Reworking a small helical binder for a Bifidobacterium ROK family protein, one change at a time

The target is a ROK family protein from Bifidobacterium, and the sequence used here may be just one domain of it. The ROK family is best known for sugar kinases and transcriptional repressors.

Target sequence: LEPNASFIYLSTDVGIGGAVVRGGHVEIGDHGFGGELGHVSVELRGPVCRCGRRGCLETYAGRRAMVESAGIASGSAAARRESINELIERWRDGDVKAAAVVDKAIEAMVSAIASAINICDVDTVMLGGVWSQFGPEIASHMQGMMRRQVLGYPEVRAKVLMADVTSKPALIGSAAIGLRRFIDNPMRFVSTD

The binder is a minibinder of 63 residues, built from three helices.

Starting binder sequence: PDLRRLRQLALDQIVASDYTERDVALLFEGVMRVVGRHMGNDEATGEQLFAEAMAEFERLRNA

Predicted starting complex, target first:
């Protein structure tokens, strides 16, 4: 990792976590909400999000959202890390409903990522979370889908990579997300977790 | 306490360092302990909290 590297980190876990790193500096924002790409709306009339908006990326591409949309589980069961395994298995087997859910999640990811690139003027994106389990080509597939959606194409080309969990970008991205969750609600981590 | 400033300082430290995954986990632990000690202390600055978190981190890493 170059000390002054720029990238967007975007991870699907229960929901969507994000971080923007510019010139080696994590941009946390004036109120701590820098990089909250899970709450970029990709569908004006989409599902109601728990944040109060409609159509947030998270409502399409979070683990809970995908698992619930596929009819596999709901509530706390859908939030469990293992819940995505059934979706992936059905998706690999060609289940029509699973395919539709995953396709929509990918479309939502592409839309939100392209928007983030255009706003932040950072063309490198590191994907984390469940996306590595969908196969080695998922990042390049998303990259191909968005190519003309990036301003400045063809001179500016999105680069979408699966984050290696041992790499510096993954470490920085996951730390940014984790520290925000802890600092926003520290009593949750002190009393029970 | 100024938790946003603490977060930024911790992230800047991670970026500037050669920390391993274990080091980052220990820094999180240090941050958690310091935040716990300062719950209700509106005068604690992010810089103060970070200095304390680094001290905790070093103790944990050297233990």
């Amino acid at each position: 990792l170059e000390p002054n590297a720029s990238f967007i980190y975007l991870s699907t876990d229960v929901g969507i976590g994000g971080a923007v790193v510019r010139g080696g500096h994590v941009e946390i924002g004036d109120h701590g909400f820098g990089g909250e790409l899970g709450h970029v709306s990709v569908e004006l009339r989409g599902p109601v999000c728990r944040c109060g908006r409609r159509g947030c990326l998270e409502t399409y591409a979070g683990r809970r959202a995908m698992v619930e949309s596929a009819g596999i589980a709901s509530g706390s069961a859908a939030a469990r890390r293992e819940s995505i395994n059934e979706l992936i298995e059905r998706w690999r087997d060609g289940d029509v409903k699973a395919a539709a859910v995953v396709d929509k999640a990918i479309e939502a990811m592409v839309s939100a990522i392209a928007s983030a690139i255009n706003i932040c003027d950072v063309d490198t994106v590191m994907l984390g979370g469940v996306w590595s389990q969908f196969g080695p080509e998922i990042a390049s597939h998303m990259q191909g889908m968005m190519r003309r959606q990036v301003l400045g194409y063809p001179e500016v080309r999105a680069k979408v990579l699966m984050a290696d969990v041992t790499s510096k970008p993954a470490l920085i991205g996951s730390a940014a997300i984790g520290l925000r969750r802890f600092i926003d609600n520290p009593m949750r981590f002190v009393s029970t977790d | 306490p100024d938790l946003r400033r603490l977060r930024q300082l911790a992230l800047d430290q991670i970026v500037a360092s050669d920390y391993t995954e274990r080091d980052v986990a220990l820094l999180f632990e240090g941050v958690m302990r310091v935040v716990g000690r300062h719950m209700g202390n509106d005068e604690a600055t992010g810089e103060q909290l970070f200095a304390e978190a680094m001290a905790e981190f070093e103790r944990l890493r050297n233990a």

Everything said here about structure or binding comes from computation, and nothing has been measured in a lab.

In the starting model, the binder lays its first two helices against the target, while the third makes no listed contact. The target's side of the interface is mostly helical and greasy, with L171, I172, A175, A176, L179, F182, I183 and F189 among its residues. Beside it run loops that include G24, H25, V26, I28, H31 and G32. Charge is present too, in the target's K168, R180 and D184.

Helix 1 of the binder does much of the work. Its L3 meets the target's I183, L11 sits among V26, A175, A176 and L179, and V15 rests on G24 and I172. The polar residues R4, R7, Q8 and D12 hydrogen-bond to the target, and the backbones of I14, V15 and S17 bond to K168. From helix 2, V24 covers L171, F28 covers A175, G178 and L179, and V31, M32 and V35 gather around F182. M39, in the loop that follows, touches P186 and M187.

Each round makes one change to the baseline, meaning the best design so far. A change is kept only if the prediction improves.

The first round is R7F. In the baseline, the binder's R7 lies against the target's I28, L179, R180 and I183, and its side chain hydrogen-bonds to the backbone of G32 and A176. It also places a positive charge near the target's R180. By the model's reckoning, the R7F variant is a far weaker binder than the baseline, which stays as it was. The model can't place F7 with any confidence, so there are no new contacts to read. A plausible reason is that a bulky, uncharged ring is a poor stand-in for a long, flexible, polar chain here.

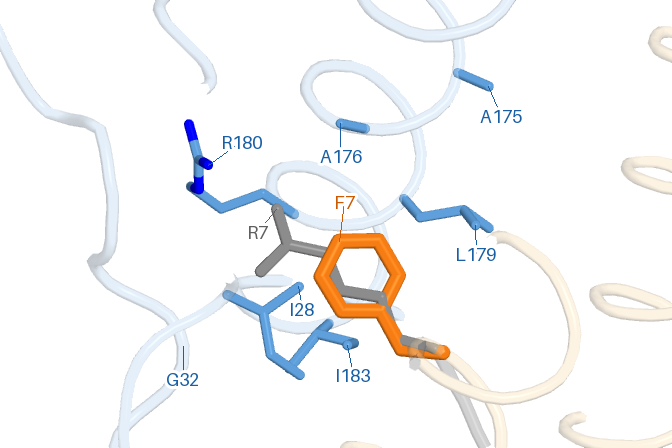
Close-up of R7F, with the old arginine in gray, the new phenylalanine in orange and the target's I28, G32, A175, A176, L179, R180 and I183 in blue. Throughout, dashed lines are the polar contacts of just the one model drawn; the discussion ignores those that don't recur across predictions.

Next comes F28Y, on helix 2. The binder's F28 sits on the target's A175, G178 and L179, and tyrosine is the same ring with a hydroxyl added. Predicted affinity for the F28Y variant goes down, so F28 stays. Y28 does gain a hydrogen bond to the backbone of G178 and reaches F182, but it leaves A175, and elsewhere V24 loses its contact with L171. Perhaps the hydroxyl costs more in these greasy surroundings than its hydrogen bond repays.

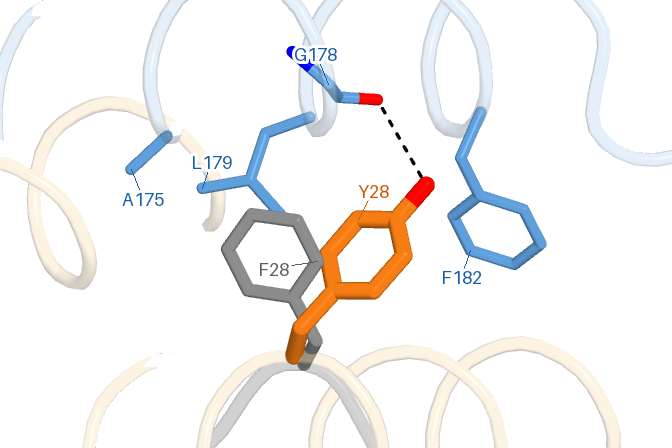
Close-up of F28Y beside the target's A175, G178, L179 and F182.

The third round, L3I, is at the start of helix 1, where the binder's L3 lies against the target's I183. Leucine and isoleucine have the same atoms, branched differently. I'd call L3I a loser for binding the target, on the computed evidence, and the baseline is unchanged. I3 still meets I183, while V24, over on helix 2, loses L171. The local contact doesn't explain the drop; the different branching may simply fit a little less well.

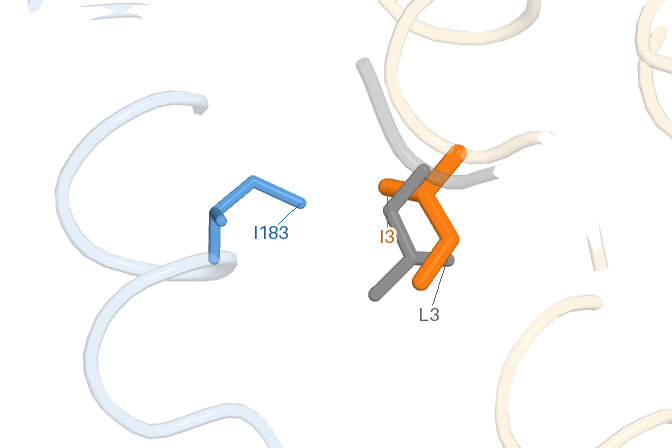
Close-up of L3I beside the target's I183.

V31L is a change in the middle of helix 2. The binder's V31 rests on the target's F182, and leucine makes that side chain one carbon longer. If V31L goes ahead, the baseline is predicted to be outperformed by a wide margin as a binder of the target. The change is carried forward, so the baseline now holds L31. Oddly, L31 itself touches L179 and F182 only lightly. Elsewhere, R4 gains a hydrogen bond to the backbone of D30, and Q8 gives up its contact with H25. These contacts don't account for so large a gain, though the extra greasy surface at least suits this part of the target.

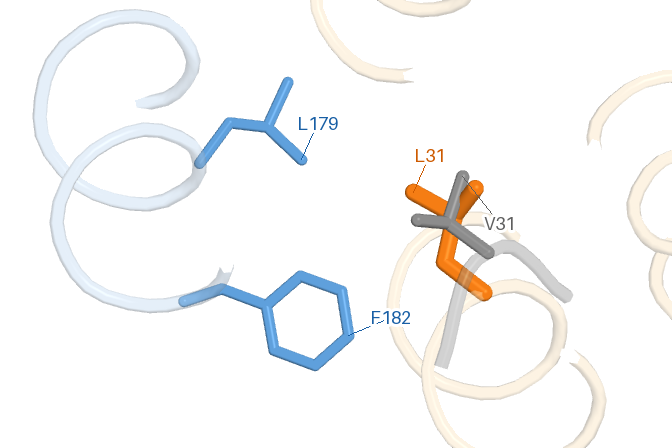
Close-up of V31L beside the target's L179 and F182.

R7F now returns, this time on the baseline with L31. Here the binder's R7 still lies along the target's I28, L179, R180 and I183, and its side chain bonds to the backbone of A176. This binder carrying R7F is predicted to underperform the baseline badly, so R7 stays. This time F7 has a readable position, against L179, F182 and I183, but I28 and the hydrogen bond are gone. L3 shifts from I183 to P186, and Q8 regains H25. As before, a large aromatic ring seems a poor match for a spot that is part greasy and part polar.

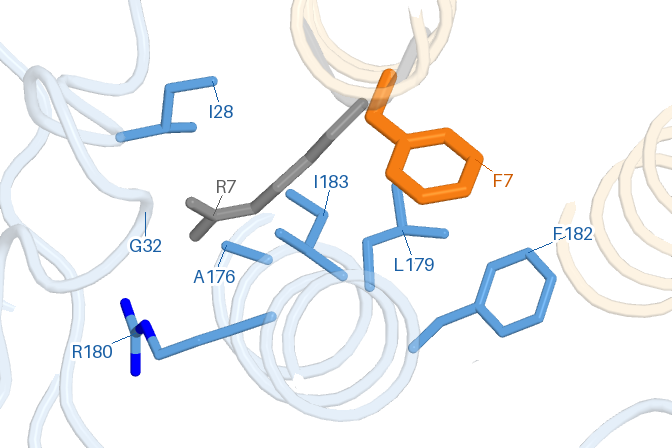
Close-up of R7F on the design carrying L31, with the target's I28, G32, A176, L179, R180, F182 and I183.

I14A trims a residue in the second half of helix 1. The only listed contact of the binder's I14 is made by its backbone, which hydrogen-bonds to the target's K168. By the model's reckoning, the I14A variant is a far weaker binder than the baseline, and I14 is kept. A14 has no reliably modelled position, so its contacts can't be compared. Alanine keeps the backbone but loses most of the greasy side chain, and that lost bulk is the likely cause, whether it matters against the target or within the binder.

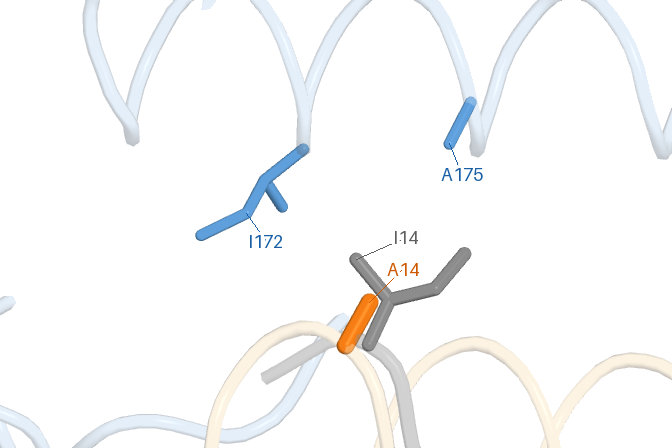
Close-up of I14A near the target's I172 and A175.

R7E goes back to position 7, swapping a positive side chain for a negative one. The binder's R7 has the same contacts as in the last R7F round: I28, L179, R180 and I183 on the target, plus the bond to the backbone of A176. Predicted affinity for the R7E variant goes up, and the change is carried forward, so the baseline now holds both L31 and E7. E7 keeps I28, L179 and I183 but loses the hydrogen bond. Nearby, R4 drops its bond to D30, touches G32 and forms a salt bridge with the target's D184, while Q8 meets H25 again. Removing a positive charge from beside R180 and putting a negative one there is the likeliest benefit.

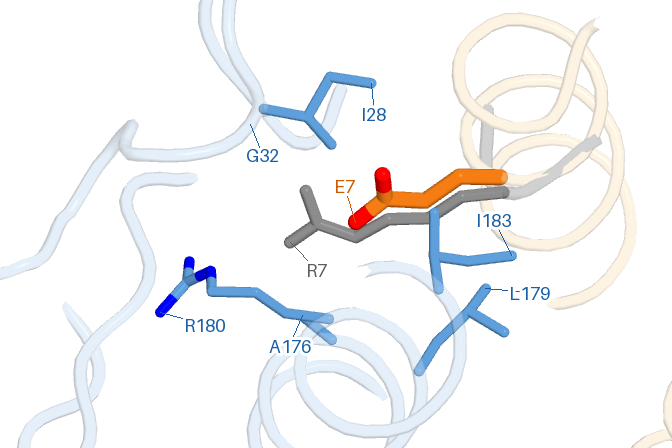
Close-up of R7E beside the target's I28, G32, A176, L179, R180 and I183.

A16R puts a long, charged side chain near the end of helix 1. The binder's A16 has no steady contact with the target. I'd call A16R neutral for binding the target, as far as the model can tell, and A16 stays. R16 finds no steady contact either, so it probably spends its charge in water.

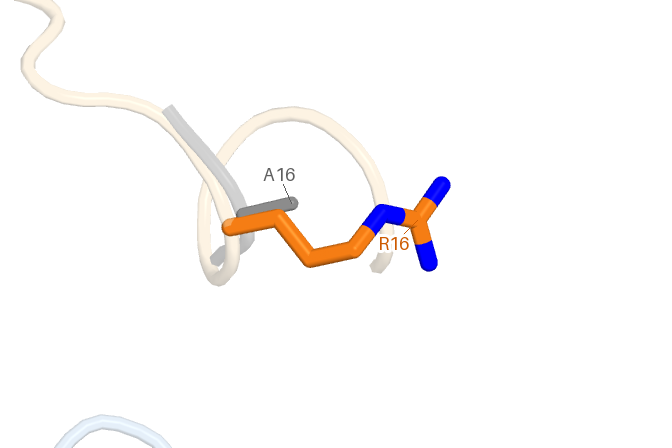
Close-up of A16R, with no target residue close enough to be drawn.

V24I adds one carbon near the start of helix 2, where the binder's V24 covers the target's L171. If V24I goes ahead, the baseline is expected to be matched as a binder of the target, so V24 remains. I24 still covers L171, and E21 now touches it too. Against that, R4 loses H31, L11 loses A175, and the backbone of I14 loses its bond to K168. The greasy character that L171 meets is unchanged, which may be why the prediction holds steady.

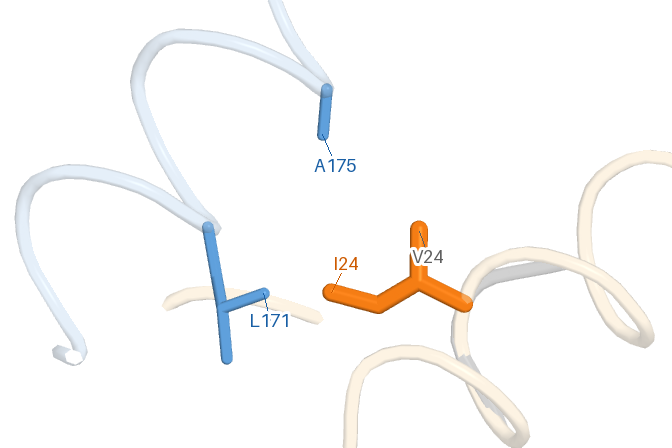
Close-up of V24I beside the target's L171 and A175.

E58H is on helix 3, where the binder's E58 has no steady contact with the target. This binder carrying E58H is predicted to match the baseline, and E58 is kept. H58 makes no steady contact, so the loss of a negative charge here probably goes unnoticed by the target.

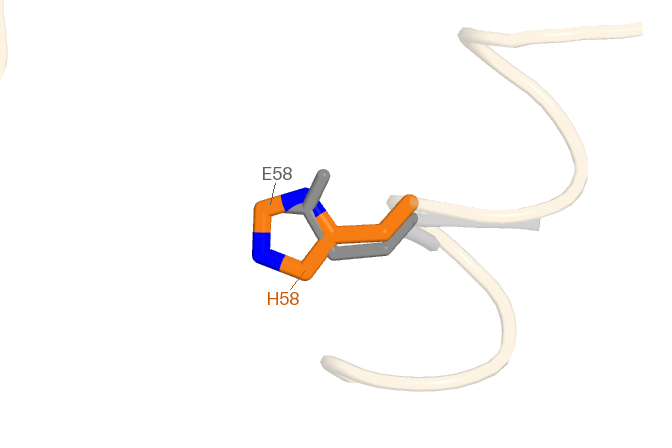
Close-up of E58H, with no target residue close enough to be drawn.

A51S, also on helix 3, adds a small hydroxyl to a residue that has no steady contact with the target. By the model's reckoning, the A51S variant is about as good a binder as the baseline, and A51 stays. S51 is equally out of touch, and so slight a change away from the interface would be expected to matter little.

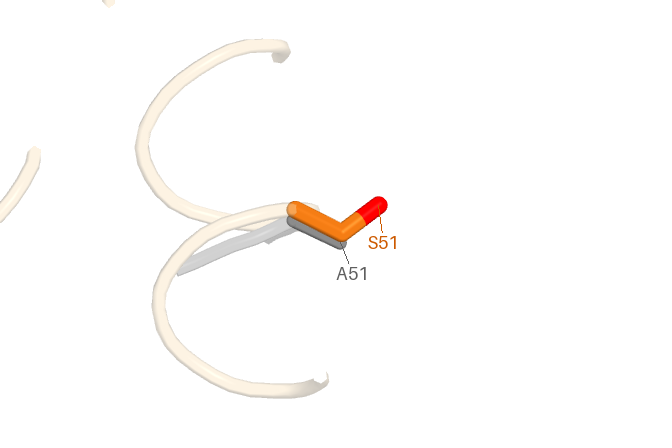
Close-up of A51S, with no target residue close enough to be drawn.

Q8L returns to helix 1. The binder's Q8 lies against the target's H25 and I28, and its side chain hydrogen-bonds to the backbone of V26. Leucine is similar in size but has no polar group. Predicted affinity for the Q8L variant goes down sharply, so Q8 stays. L8 only grazes V26 and I28, with H25 and the hydrogen bond both lost. Leucine can't replace that bond, which is the simplest reading of the result.

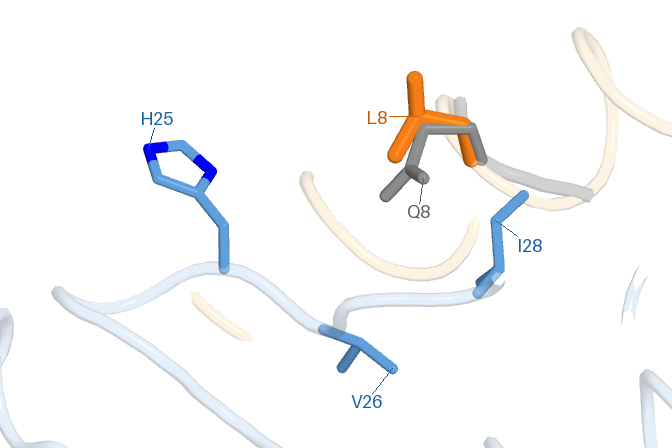
Close-up of Q8L beside the target's H25, V26 and I28.

A55E places a negative charge on helix 3, where the binder's A55 has no steady contact with the target. I'd call A55E neutral for binding the target, again only as a prediction, and A55 is kept. E55 has no steady contact either, and the new charge is probably too remote to matter.

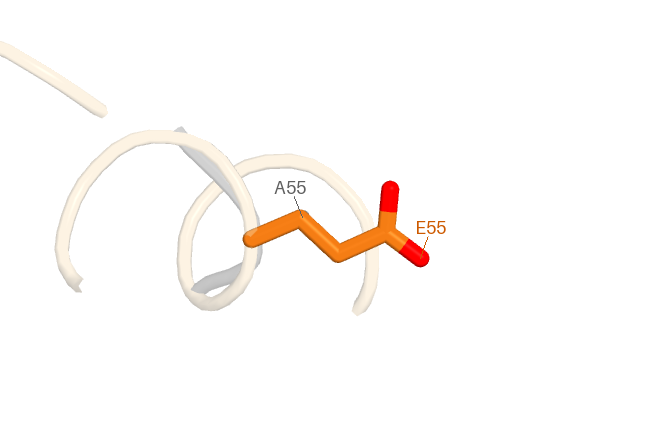
Close-up of A55E, with no target residue close enough to be drawn.

T20I changes the loop between helices 1 and 2, where the binder's T20 makes only slight contact with the target's L171. If T20I goes ahead, the baseline is predicted to be matched as a binder of the target, and T20 stays. I20 touches L171 just as lightly, so the added greasy surface probably finds little to cover.

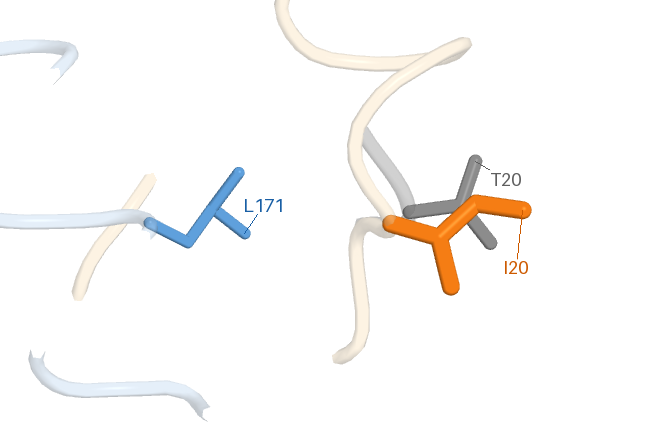
Close-up of T20I beside the target's L171.

Y19V is next door in the same loop. The binder's Y19 also has no more than a light touch on the target's L171, and valine is much smaller and has no ring. This binder carrying Y19V is predicted to underperform the baseline by a wide margin, so Y19 remains. V19 can't be placed confidently. The slight contact doesn't explain so large a drop; losing the ring's bulk may upset the loop itself.

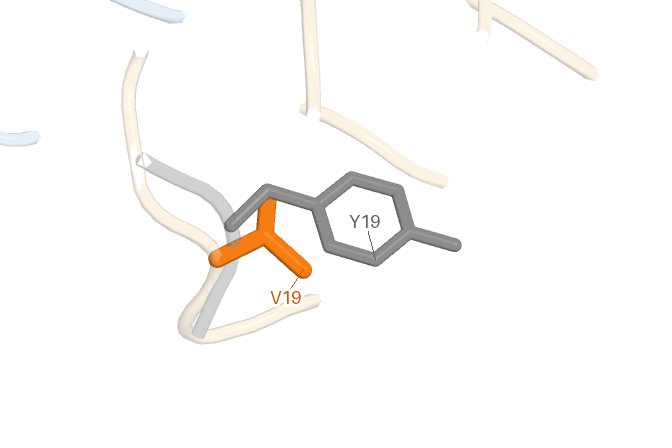
Close-up of Y19V, with the variant laid onto the earlier design's pose and no target residue close enough to be drawn.

V24S revisits the start of helix 2, where the binder's V24 covers the target's L171. Serine is smaller and polar. By the model's reckoning, the V24S variant is a far weaker binder than the baseline, and V24 is kept. S24 only brushes L171. A small hydroxyl offers little to a leucine, whereas the isoleucine tried earlier kept the greasy contact.

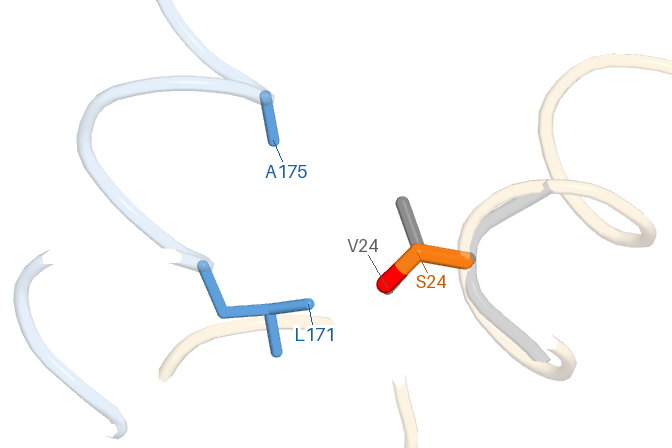
Close-up of V24S beside the target's L171 and A175.

The best design overall is therefore the starting binder with V31L+R7E, predicted to bind far better than the original.

Final binder sequence: PDLRRLEQLALDQIVASDYTERDVALLFEGLMRVVGRHMGNDEATGEQLFAEAMAEFERLRNA

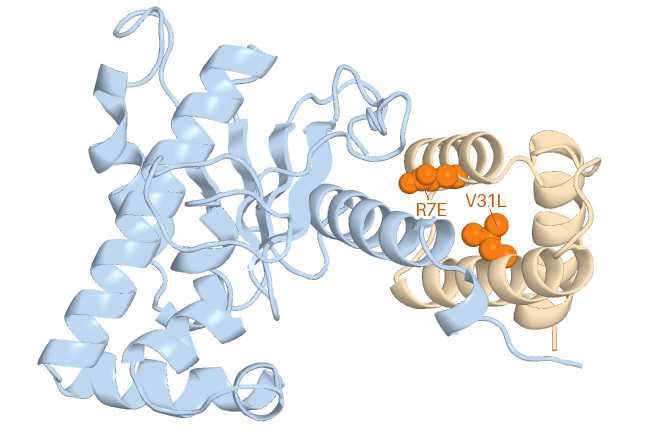
The whole final complex, with the target in pale blue, the binder in pale orange and the changed side chains, E7 and L31, as orange spheres.

What does this target want from a binder? The predictions favor a greasy helical face with a few well-placed polar groups. At position 24, valine or isoleucine suits the target's L171, and serine doesn't. Position 28 favors phenylalanine over tyrosine, even though tyrosine gains a hydrogen bond. Position 3 prefers leucine to isoleucine, and position 31 strongly prefers leucine to valine, though the contacts don't say why.

The polar positions need more care. Near the target's R180, position 7 favors glutamate over arginine, a preference tested only with L31 in place, and phenylalanine does badly with or without L31. Position 8 wants glutamine, which can bond to the backbone of V26 where leucine can't. I14 and Y19 also look worth keeping, although their listed contacts are too sparse to show why. L11, V15, M32 and V35 cover greasy parts of the target in the final model, and R4 pairs with D184, but none of these was varied, so their importance is inferred from contacts alone.

The things to avoid are an aromatic ring at position 7, a side chain at position 8 that can't hydrogen-bond, and lost greasy bulk at positions 14 and 24. The single changes tried at positions 16, 20, 51, 55 and 58 made little predicted difference, so those sites look more tolerant, and less useful for strengthening the interface.